Interviewer: The target is the Veg protein from Streptococcus: MSDAFSDVAKMKEIKEGIRTHEGHIVELTLENGRKREKNKQGRIIEVYQSLFIVEFEDPNNTYVESYTYSDILTEKILIHYLD

The starting antibody Fv, numbered sequentially along each chain, is: VH: QVQLQQPGAELVKPGASVRLSCKASGYTFTSYYMYWVRQRPGQGLQSIGGIKPETGKTNFNERFKTKATLTVDKSSSIAYLQLNSLTSEDSAVYYCTRGDKEVSRLSFHYWGQGTLVTVSA VL: DIQMTQTTSSLSASLGDRVTISCRASQDISHILNWYQQKPDGTVKLLIYYIDNLTSGVSSRFSGSGSGTDYSLTIKNLEQEDIATYFCQQMVRLPGTFGGGTKLEIK

The two are predicted to dock like this:
Amino acid sequence: MSDAFSDVAKMKEIKEGIRTHEGHIVELTLENGRKREKNKQGRIIEVYQSLFIVEFEDPNNTYVESYTYSDILTEKILIHYLD
Amino acid sequence: QVQLQQPGAELVKPGASVRLSCKASGYTFTSYYMYWVRQRPGQGLQSIGGIKPETGKTNFNERFKTKATLTVDKSSSIAYLQLNSLTSEDSAVYYCTRGDKEVSRLSFHYWGQGTLVTVSA
Amino acid sequence: DIQMTQTTSSLSASLGDRVTISCRASQDISHILNWYQQKPDGTVKLLIYYIDNLTSGVSSRFSGSGSGTDYSLTIKNLEQEDIATYFCQQMVRLPGTFGGGTKLEIK
Repeated sequence: MSDAFSDVAKMKEIKEGIRTHEGHIVELTLENGRKREKNKQGRIIEVYQSLFIVEFEDPNNTYVESYTYSDILTEKILIHYLD
Repeated sequence: QVQLQQPGAELVKPGASVRLSCKASGYTFTSYYMYWVRQRPGQGLQSIGGIKPETGKTNFNERFKTKATLTVDKSSSIAYLQLNSLTSEDSAVYYCTRGDKEVSRLSFHYWGQGTLVTVSA
Repeated sequence: DIQMTQTTSSLSASLGDRVTISCRASQDISHILNWYQQKPDGTVKLLIYYIDNLTSGVSSRFSGSGSGTDYSLTIKNLEQEDIATYFCQQMVRLPGTFGGGTKLEIK
């Protein structure tokens, strides 16, 4: 599907998309081999060179998760910017 | 320049309640969670809970869920920890603490000096 | 709540030594693991955030490592000022949880 040059360009685009949406609400779909993972919404709260952090809330807890840009590139997670 | 100011001590009777204050200055109060930590004599640090000042939403560790109440006064930039039904096991130093935008919001970077609560039998 | 375990409650070492303090989480904490130093006077300082990032002004003698559930703080070339209690902390689930602490004494 991809070659090395296409992956480099796509990775740059992914990193820029995350950087420009710090503080914004996103929807994440997790592809962990089951393919039926439920969507969840959270806010990008911190962005780093190799990873970013999303804050999620449920009725009883606030929790965070970290993701790598490779997770997006390899479609381990699917991201949709909501605002 | 960020400062979290706490009173030095509180003496209270068993069964009573106490409300501890943390006066914040040097930053935009509503932009950061405020967290509370206790340390009993000779013991480790225990995270109590946190509050998002903008909304008043709180999180607690389970053991403090009924012991503690967190509130804020946004206009005066004061966070409050109320402790209920005090026993001698609640005698401890209570800190307020906050993360840092440049380091990590998910760390306790700035600390108050702590309030020593003594529950006198 | 996520449990954080520091099985070594106290540790004694000599000046110039290298020590490693361990911390284990009851579940994966997604890299959100911090280390704190509490001096004997009670002052608490953030040393390392998110596994291995040194807080500004912290000596490069300190380093962090780990993944999943197992984490370590390493202190090289121990100095007298390193006498303190060291705590790990997870912040994946707010408001976080501390380990029980490891008290470091220097002979």

How does it sit?

Designer: Across the target's strands and adjoining loops. In CDR-L3, light Val92 and Leu94 pair their backbones with target Val64 and Thr62. In CDR-H3, heavy Leu106 rests on target Ile45, Ile53 and Val64, while heavy Arg105's backbone hydrogen-bonds to target Glu46. All structures and outcomes here are model predictions, untested by experiment.

Interviewer: Light Leu94 also packs against target Thr62. How does p.Leu94Ala look for binding?

Designer: Poor; predicted binding deteriorates, so the start remains the incumbent, our best so far. No reliable pose emerges. Alanine probably offers too little surface to support the backbone pairing.

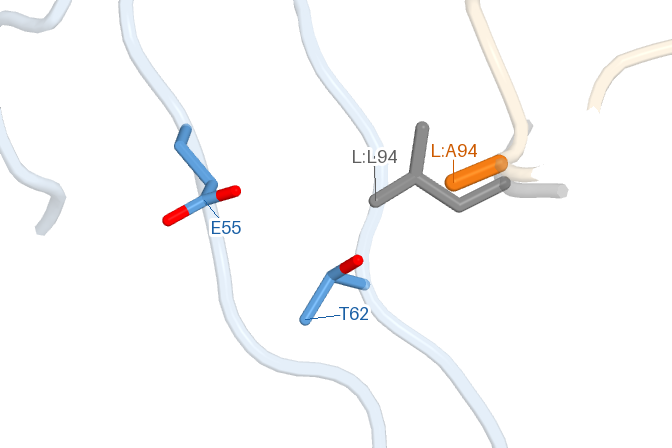
Light p.Leu94Ala near target Glu55 and Thr62, with the old side chain gray, the new one orange and target residues blue. Each close-up shows one of several predicted models, with close polar atoms joined by dashes; the text follows the consensus of the predictions, so the two can differ.

Interviewer: Heavy Tyr33, in CDR-H1, only grazes target Glu55, Glu57 and Thr62. Does the antibody bind better with p.Tyr33Ala?

Designer: No, worse in the prediction, and its placement is uncertain. Such faint contacts hardly explain that, though the ring may help shape the binding surface.

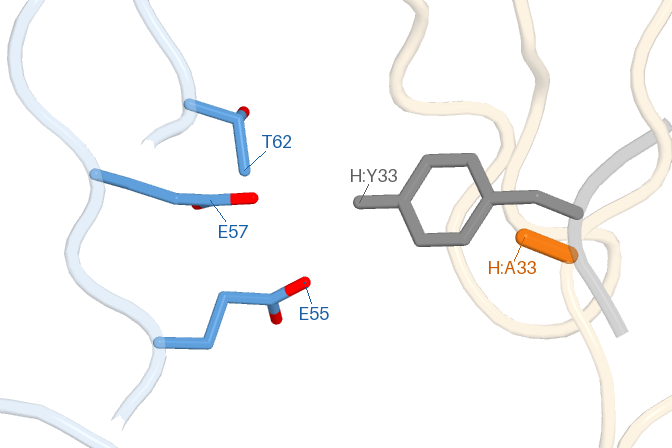
Heavy p.Tyr33Ala near target Glu55, Glu57 and Thr62.

Interviewer: Light Ser30, in CDR-L1, makes a backbone hydrogen bond to target Ser66. Before I order p.Ser30Leu, does it hurt binding?

Designer: Yes, modelled binding suffers. Without a trustworthy pose, I can only suspect that leucine is too bulky or greasy there.

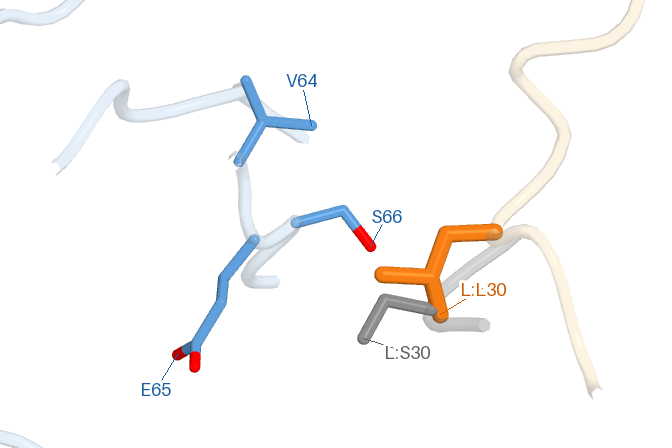
Light p.Ser30Leu near target Val64, Glu65 and Ser66.

Interviewer: Light Tyr50, in CDR-L2, hydrogen-bonds to target Glu46 and lies against it, Tyr48 and Ile53. After p.Tyr50Phe, does the antibody attach better?

Designer: Yes, it is predicted to attach better, and this becomes the incumbent. The ring keeps target Tyr48 and Ile53, while heavy Ser104 takes over bonding to Glu46. Heavy Tyr33 engages target Glu55, and light Ser30 loses its bond. Removing the hydroxyl may let the interface settle more favorably.

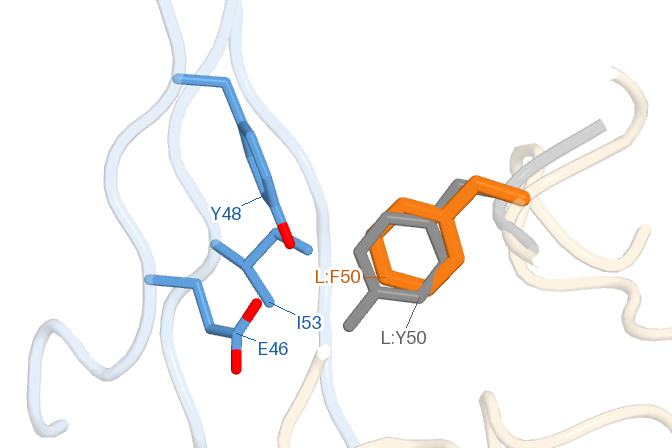
Light p.Tyr50Phe near target Glu46, Tyr48 and Ile53.

Interviewer: Light Val92 now packs on target Val64 besides pairing with its backbone. How does p.Val92Pro look?

Designer: Poor; computed binding declines. The backbone bond survives, but the packing goes. Light Ser30 and Ile32 gain contacts, while heavy Tyr33 and Lys57 release target Glu55 and Glu57. Rigid proline may tilt the antibody.

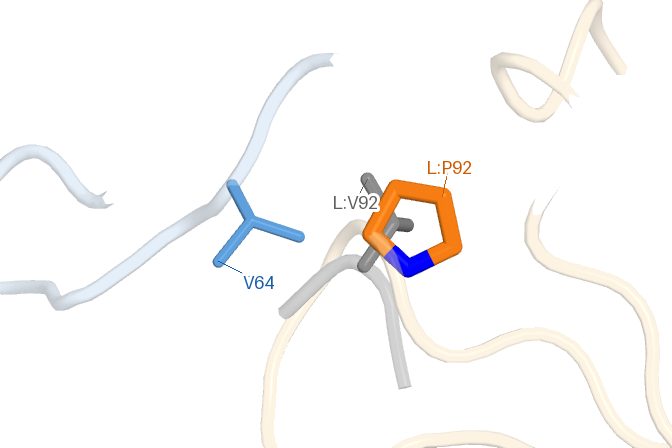
Light p.Val92Pro near target Val64.

Interviewer: Light Arg93 just brushes target Thr62 and Tyr63. Is binding better with p.Arg93Tyr?

Designer: Yes, better by prediction, so the edit joins the incumbent. Tyrosine lies against target Asn61 and Tyr63, although light Val92 stops packing on Val64. A flat ring probably covers this patch better than flexible arginine.

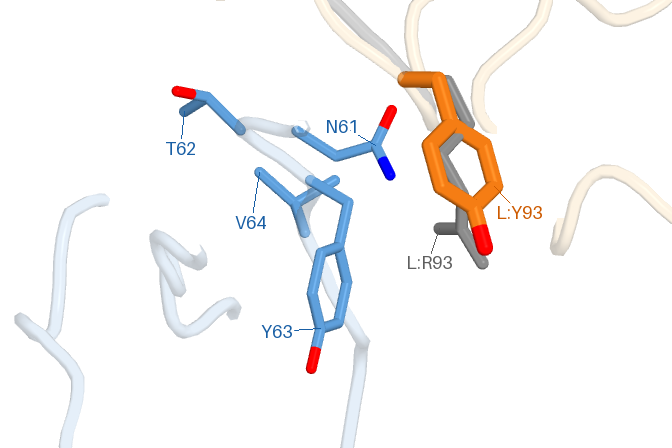
Light p.Arg93Tyr near target Asn61, Thr62, Tyr63 and Val64.

Interviewer: Light Leu94 still holds target Thr62 by backbone and side chain. Before I order p.Leu94Tyr, does it hurt?

Designer: No, it is expected to help, and it is carried forward. Tyrosine keeps the backbone bond, packs on target Glu55, Thr62 and Val64, and hydrogen-bonds to Glu55 in place of heavy Tyr33. In CDR-H2, heavy Lys52 gains a salt bridge to target Glu57, and heavy Lys57 and Asn59 add hydrogen bonds. The longer, polar-tipped ring seems to suit this partly greasy, partly acidic surface.

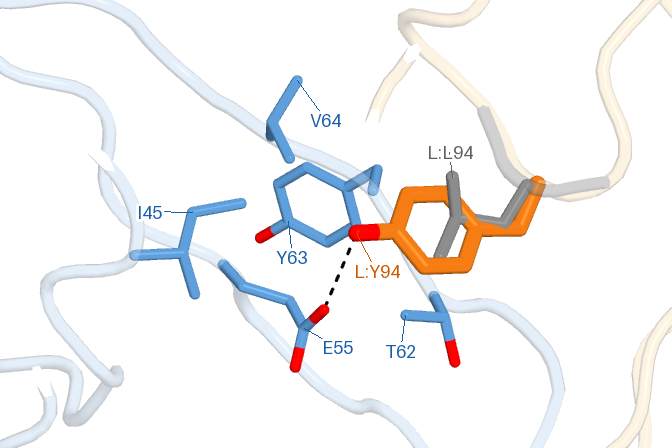
Light p.Leu94Tyr near target Ile45, Glu55, Thr62, Tyr63 and Val64.

Interviewer: Heavy Tyr33 now hydrogen-bonds to target Glu57. After p.Tyr33Trp, does the antibody attach better?

Designer: No, about as before in the model, so the incumbent stays. Tryptophan trades that bond for packing on target Thr62. Given the alanine result, aromatic bulk may matter more than the hydroxyl.

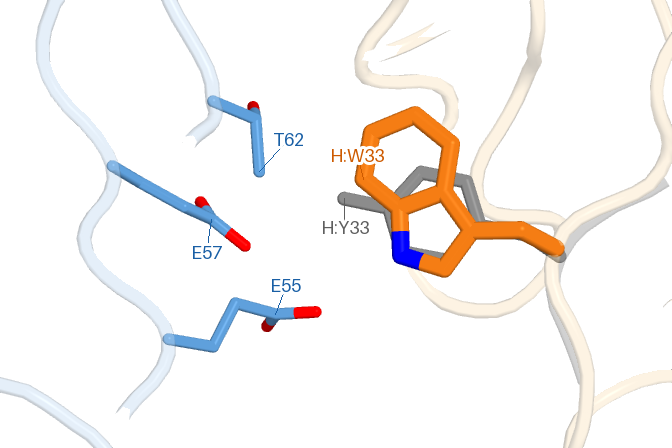
Heavy p.Tyr33Trp near target Glu55, Glu57 and Thr62.

Interviewer: Light Tyr94 spans target Glu55, Thr62 and Val64. How does p.Tyr94Asn look?

Designer: Very poor; predicted binding falls sharply. Asparagine keeps the contacts with Thr62 but appears too short to reach the other two.

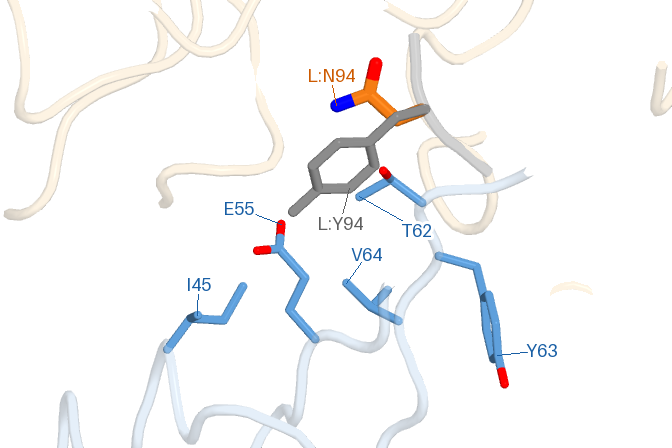
Light p.Tyr94Asn near target Ile45, Glu55, Thr62, Tyr63 and Val64.

Interviewer: Light Tyr94's hydroxyl bonds to target Glu55. Is binding better with p.Tyr94Phe?

Designer: No, it is computed to be worse. The ring packing and backbone bond remain, and heavy Tyr33 returns to Glu55, but that apparently cannot make up for the missing hydroxyl.

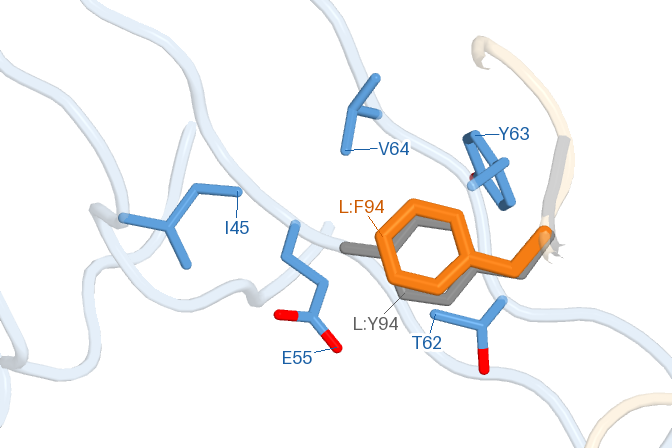
Light p.Tyr94Phe near target Ile45, Glu55, Thr62, Tyr63 and Val64.

Interviewer: Heavy Ser104, in CDR-H3, hydrogen-bonds to target Glu46. Before I order p.Ser104Asp, does it hurt?

Designer: Yes, predicted binding suffers badly. Aspartate finds no lasting contact, and light His31 leaves target Leu51. A donor has become a negative charge beside glutamate, so repulsion is likely.

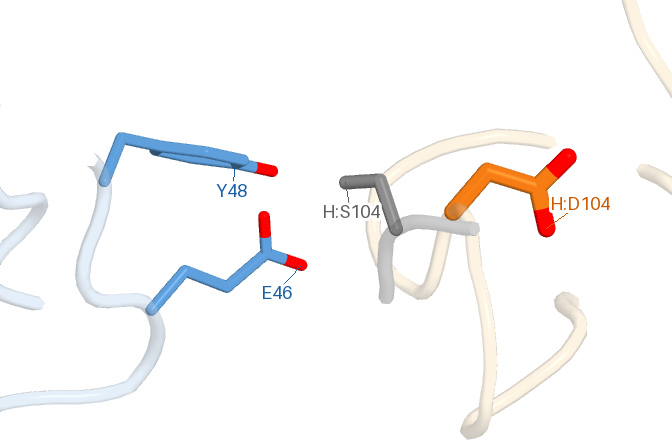
Heavy p.Ser104Asp near target Glu46 and Tyr48.

Interviewer: Light Phe50 rests on target Tyr48 and Ile53. After p.Phe50Arg, does the antibody attach better?

Designer: No, modelled binding is about as before, and phenylalanine stays. Arginine packs against Tyr48 and hydrogen-bonds to it, perhaps offsetting the loss of Ile53 and of light His31's contact with target Leu51.

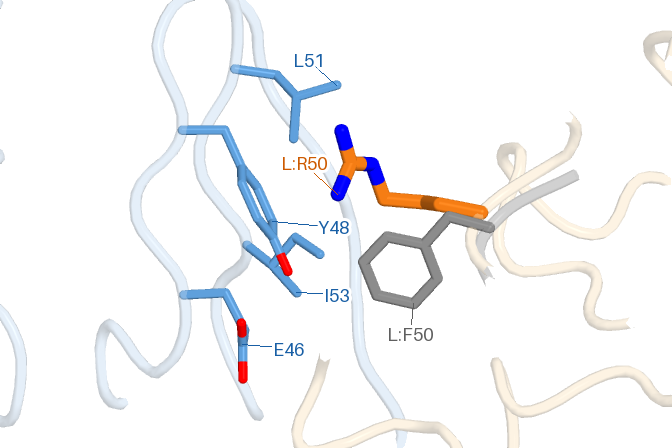
Light p.Phe50Arg near target Glu46, Tyr48, Leu51 and Ile53.

Interviewer: How does light p.Tyr94Asp look, replacing the ring that meets target Glu55, Thr62 and Val64?

Designer: Very poor; expected binding drops steeply, with no dependable pose. Aspartate presumably sacrifices the packing and repels Glu55 too.

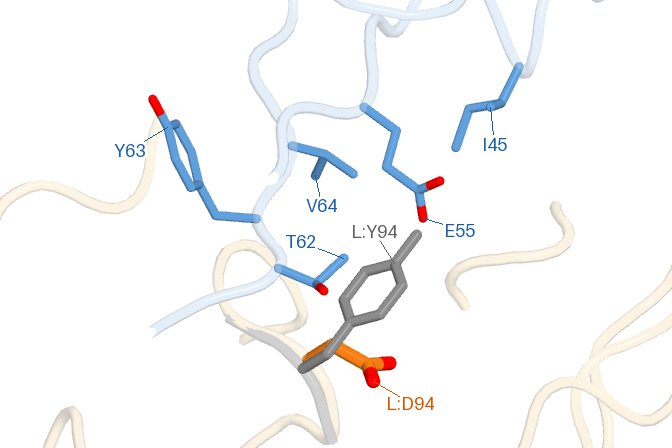
Light p.Tyr94Asp near target Ile45, Glu55, Thr62, Tyr63 and Val64.

Interviewer: Back to heavy Ser104 and its bond to target Glu46. Is binding better with p.Ser104Tyr?

Designer: No, far worse by prediction. Tyrosine packs on target Glu46 and Tyr48 but loses the hydrogen bond. Light Ile32 gains target Val64, and light His31 loses Leu51. The site seems to need a small donor more than added surface.

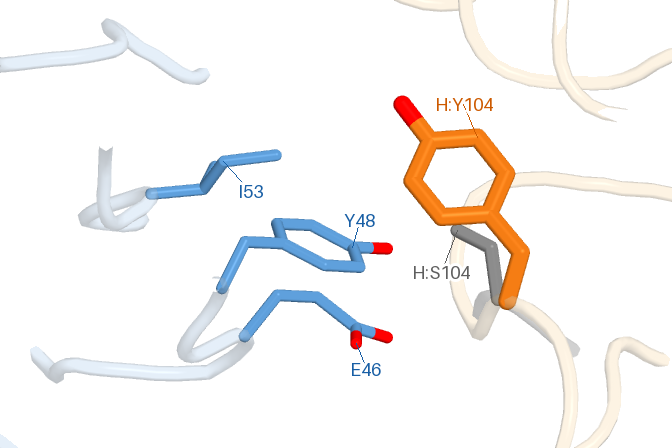
Heavy p.Ser104Tyr near target Glu46, Tyr48 and Ile53.

Interviewer: Light Tyr94 donates a hydrogen bond to target Glu55. Before I order p.Tyr94Arg, does it hurt?

Designer: Yes, computed binding suffers greatly. Arginine forms a salt bridge with Glu55 but gives up the packing and backbone bond. The heavy chain's contacts rearrange, with Lys57 replacing Lys52 in the bridge to target Glu57. Matching charge apparently cannot replace the ring's fit.

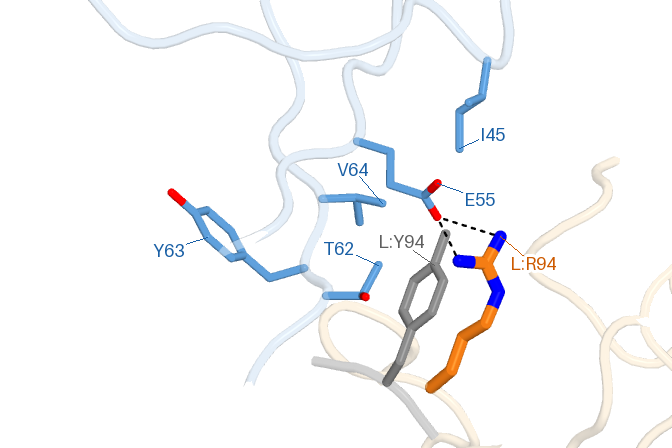
Light p.Tyr94Arg near target Ile45, Glu55, Thr62, Tyr63 and Val64.

Interviewer: After light p.Tyr94Lys, at that same spot over target Glu55, Thr62 and Val64, does the antibody attach better?

Designer: No, it is predicted to attach much less well. Lysine bridges to Glu55 and keeps Thr62, yet misses Val64, and heavy Lys52 and Lys57 lose their bonds to target Glu57 and Asp58. Again, the lost ring probably outweighs the salt bridge.

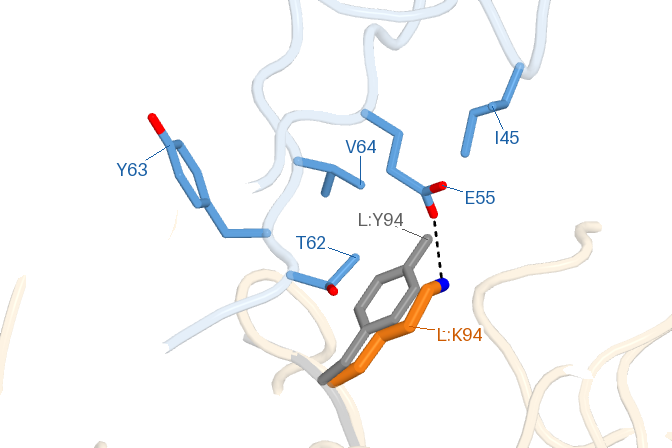
Light p.Tyr94Lys near target Ile45, Glu55, Thr62, Tyr63 and Val64.

Interviewer: Which design is best overall?

Designer: The one carrying light p.Tyr50Phe, p.Arg93Tyr and p.Leu94Tyr. It has a confidently modelled interface and is predicted to bind far better than the start. Its sequence is: VH: QVQLQQPGAELVKPGASVRLSCKASGYTFTSYYMYWVRQRPGQGLQSIGGIKPETGKTNFNERFKTKATLTVDKSSSIAYLQLNSLTSEDSAVYYCTRGDKEVSRLSFHYWGQGTLVTVSA VL: DIQMTQTTSSLSASLGDRVTISCRASQDISHILNWYQQKPDGTVKLLIYFIDNLTSGVSSRFSGSGSGTDYSLTIKNLEQEDIATYFCQQMVYYPGTFGGGTKLEIK

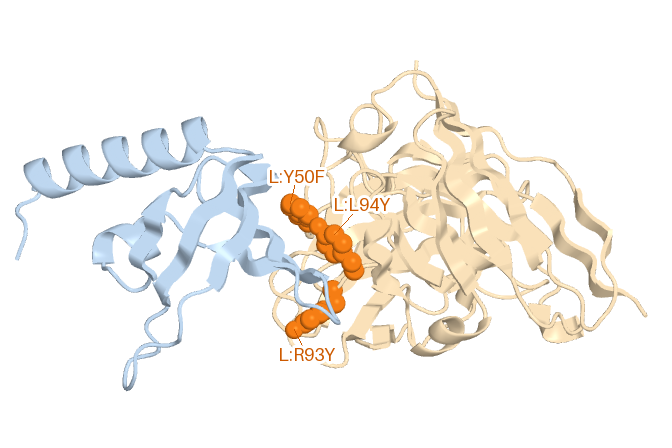
The final complex, with the target pale blue, the antibody pale orange and side chains differing from the start as orange spheres.

Interviewer: What does this target want from a binder?

Designer: The predictions favor CDR-L3 pairing its backbone with target Thr62 and Val64, with tyrosines at light 93 and 94. Light 93 covers target Asn61 and Tyr63, while light 94 needs both its ring for packing and its hydroxyl for target Glu55. They favor serine at heavy 104 for target Glu46, an aromatic at heavy 33, and phenylalanine, or comparably arginine, at light 50 against target Tyr48. Heavy Leu106's hydrophobic packing and the CDR-H2 bonds around target Glu57 complete the interface, though no edit probes them directly. The predictions argue against small or charged residues at light 94, acid or bulk at heavy 104, alanine at heavy 33, proline at light 92 and leucine at light 30.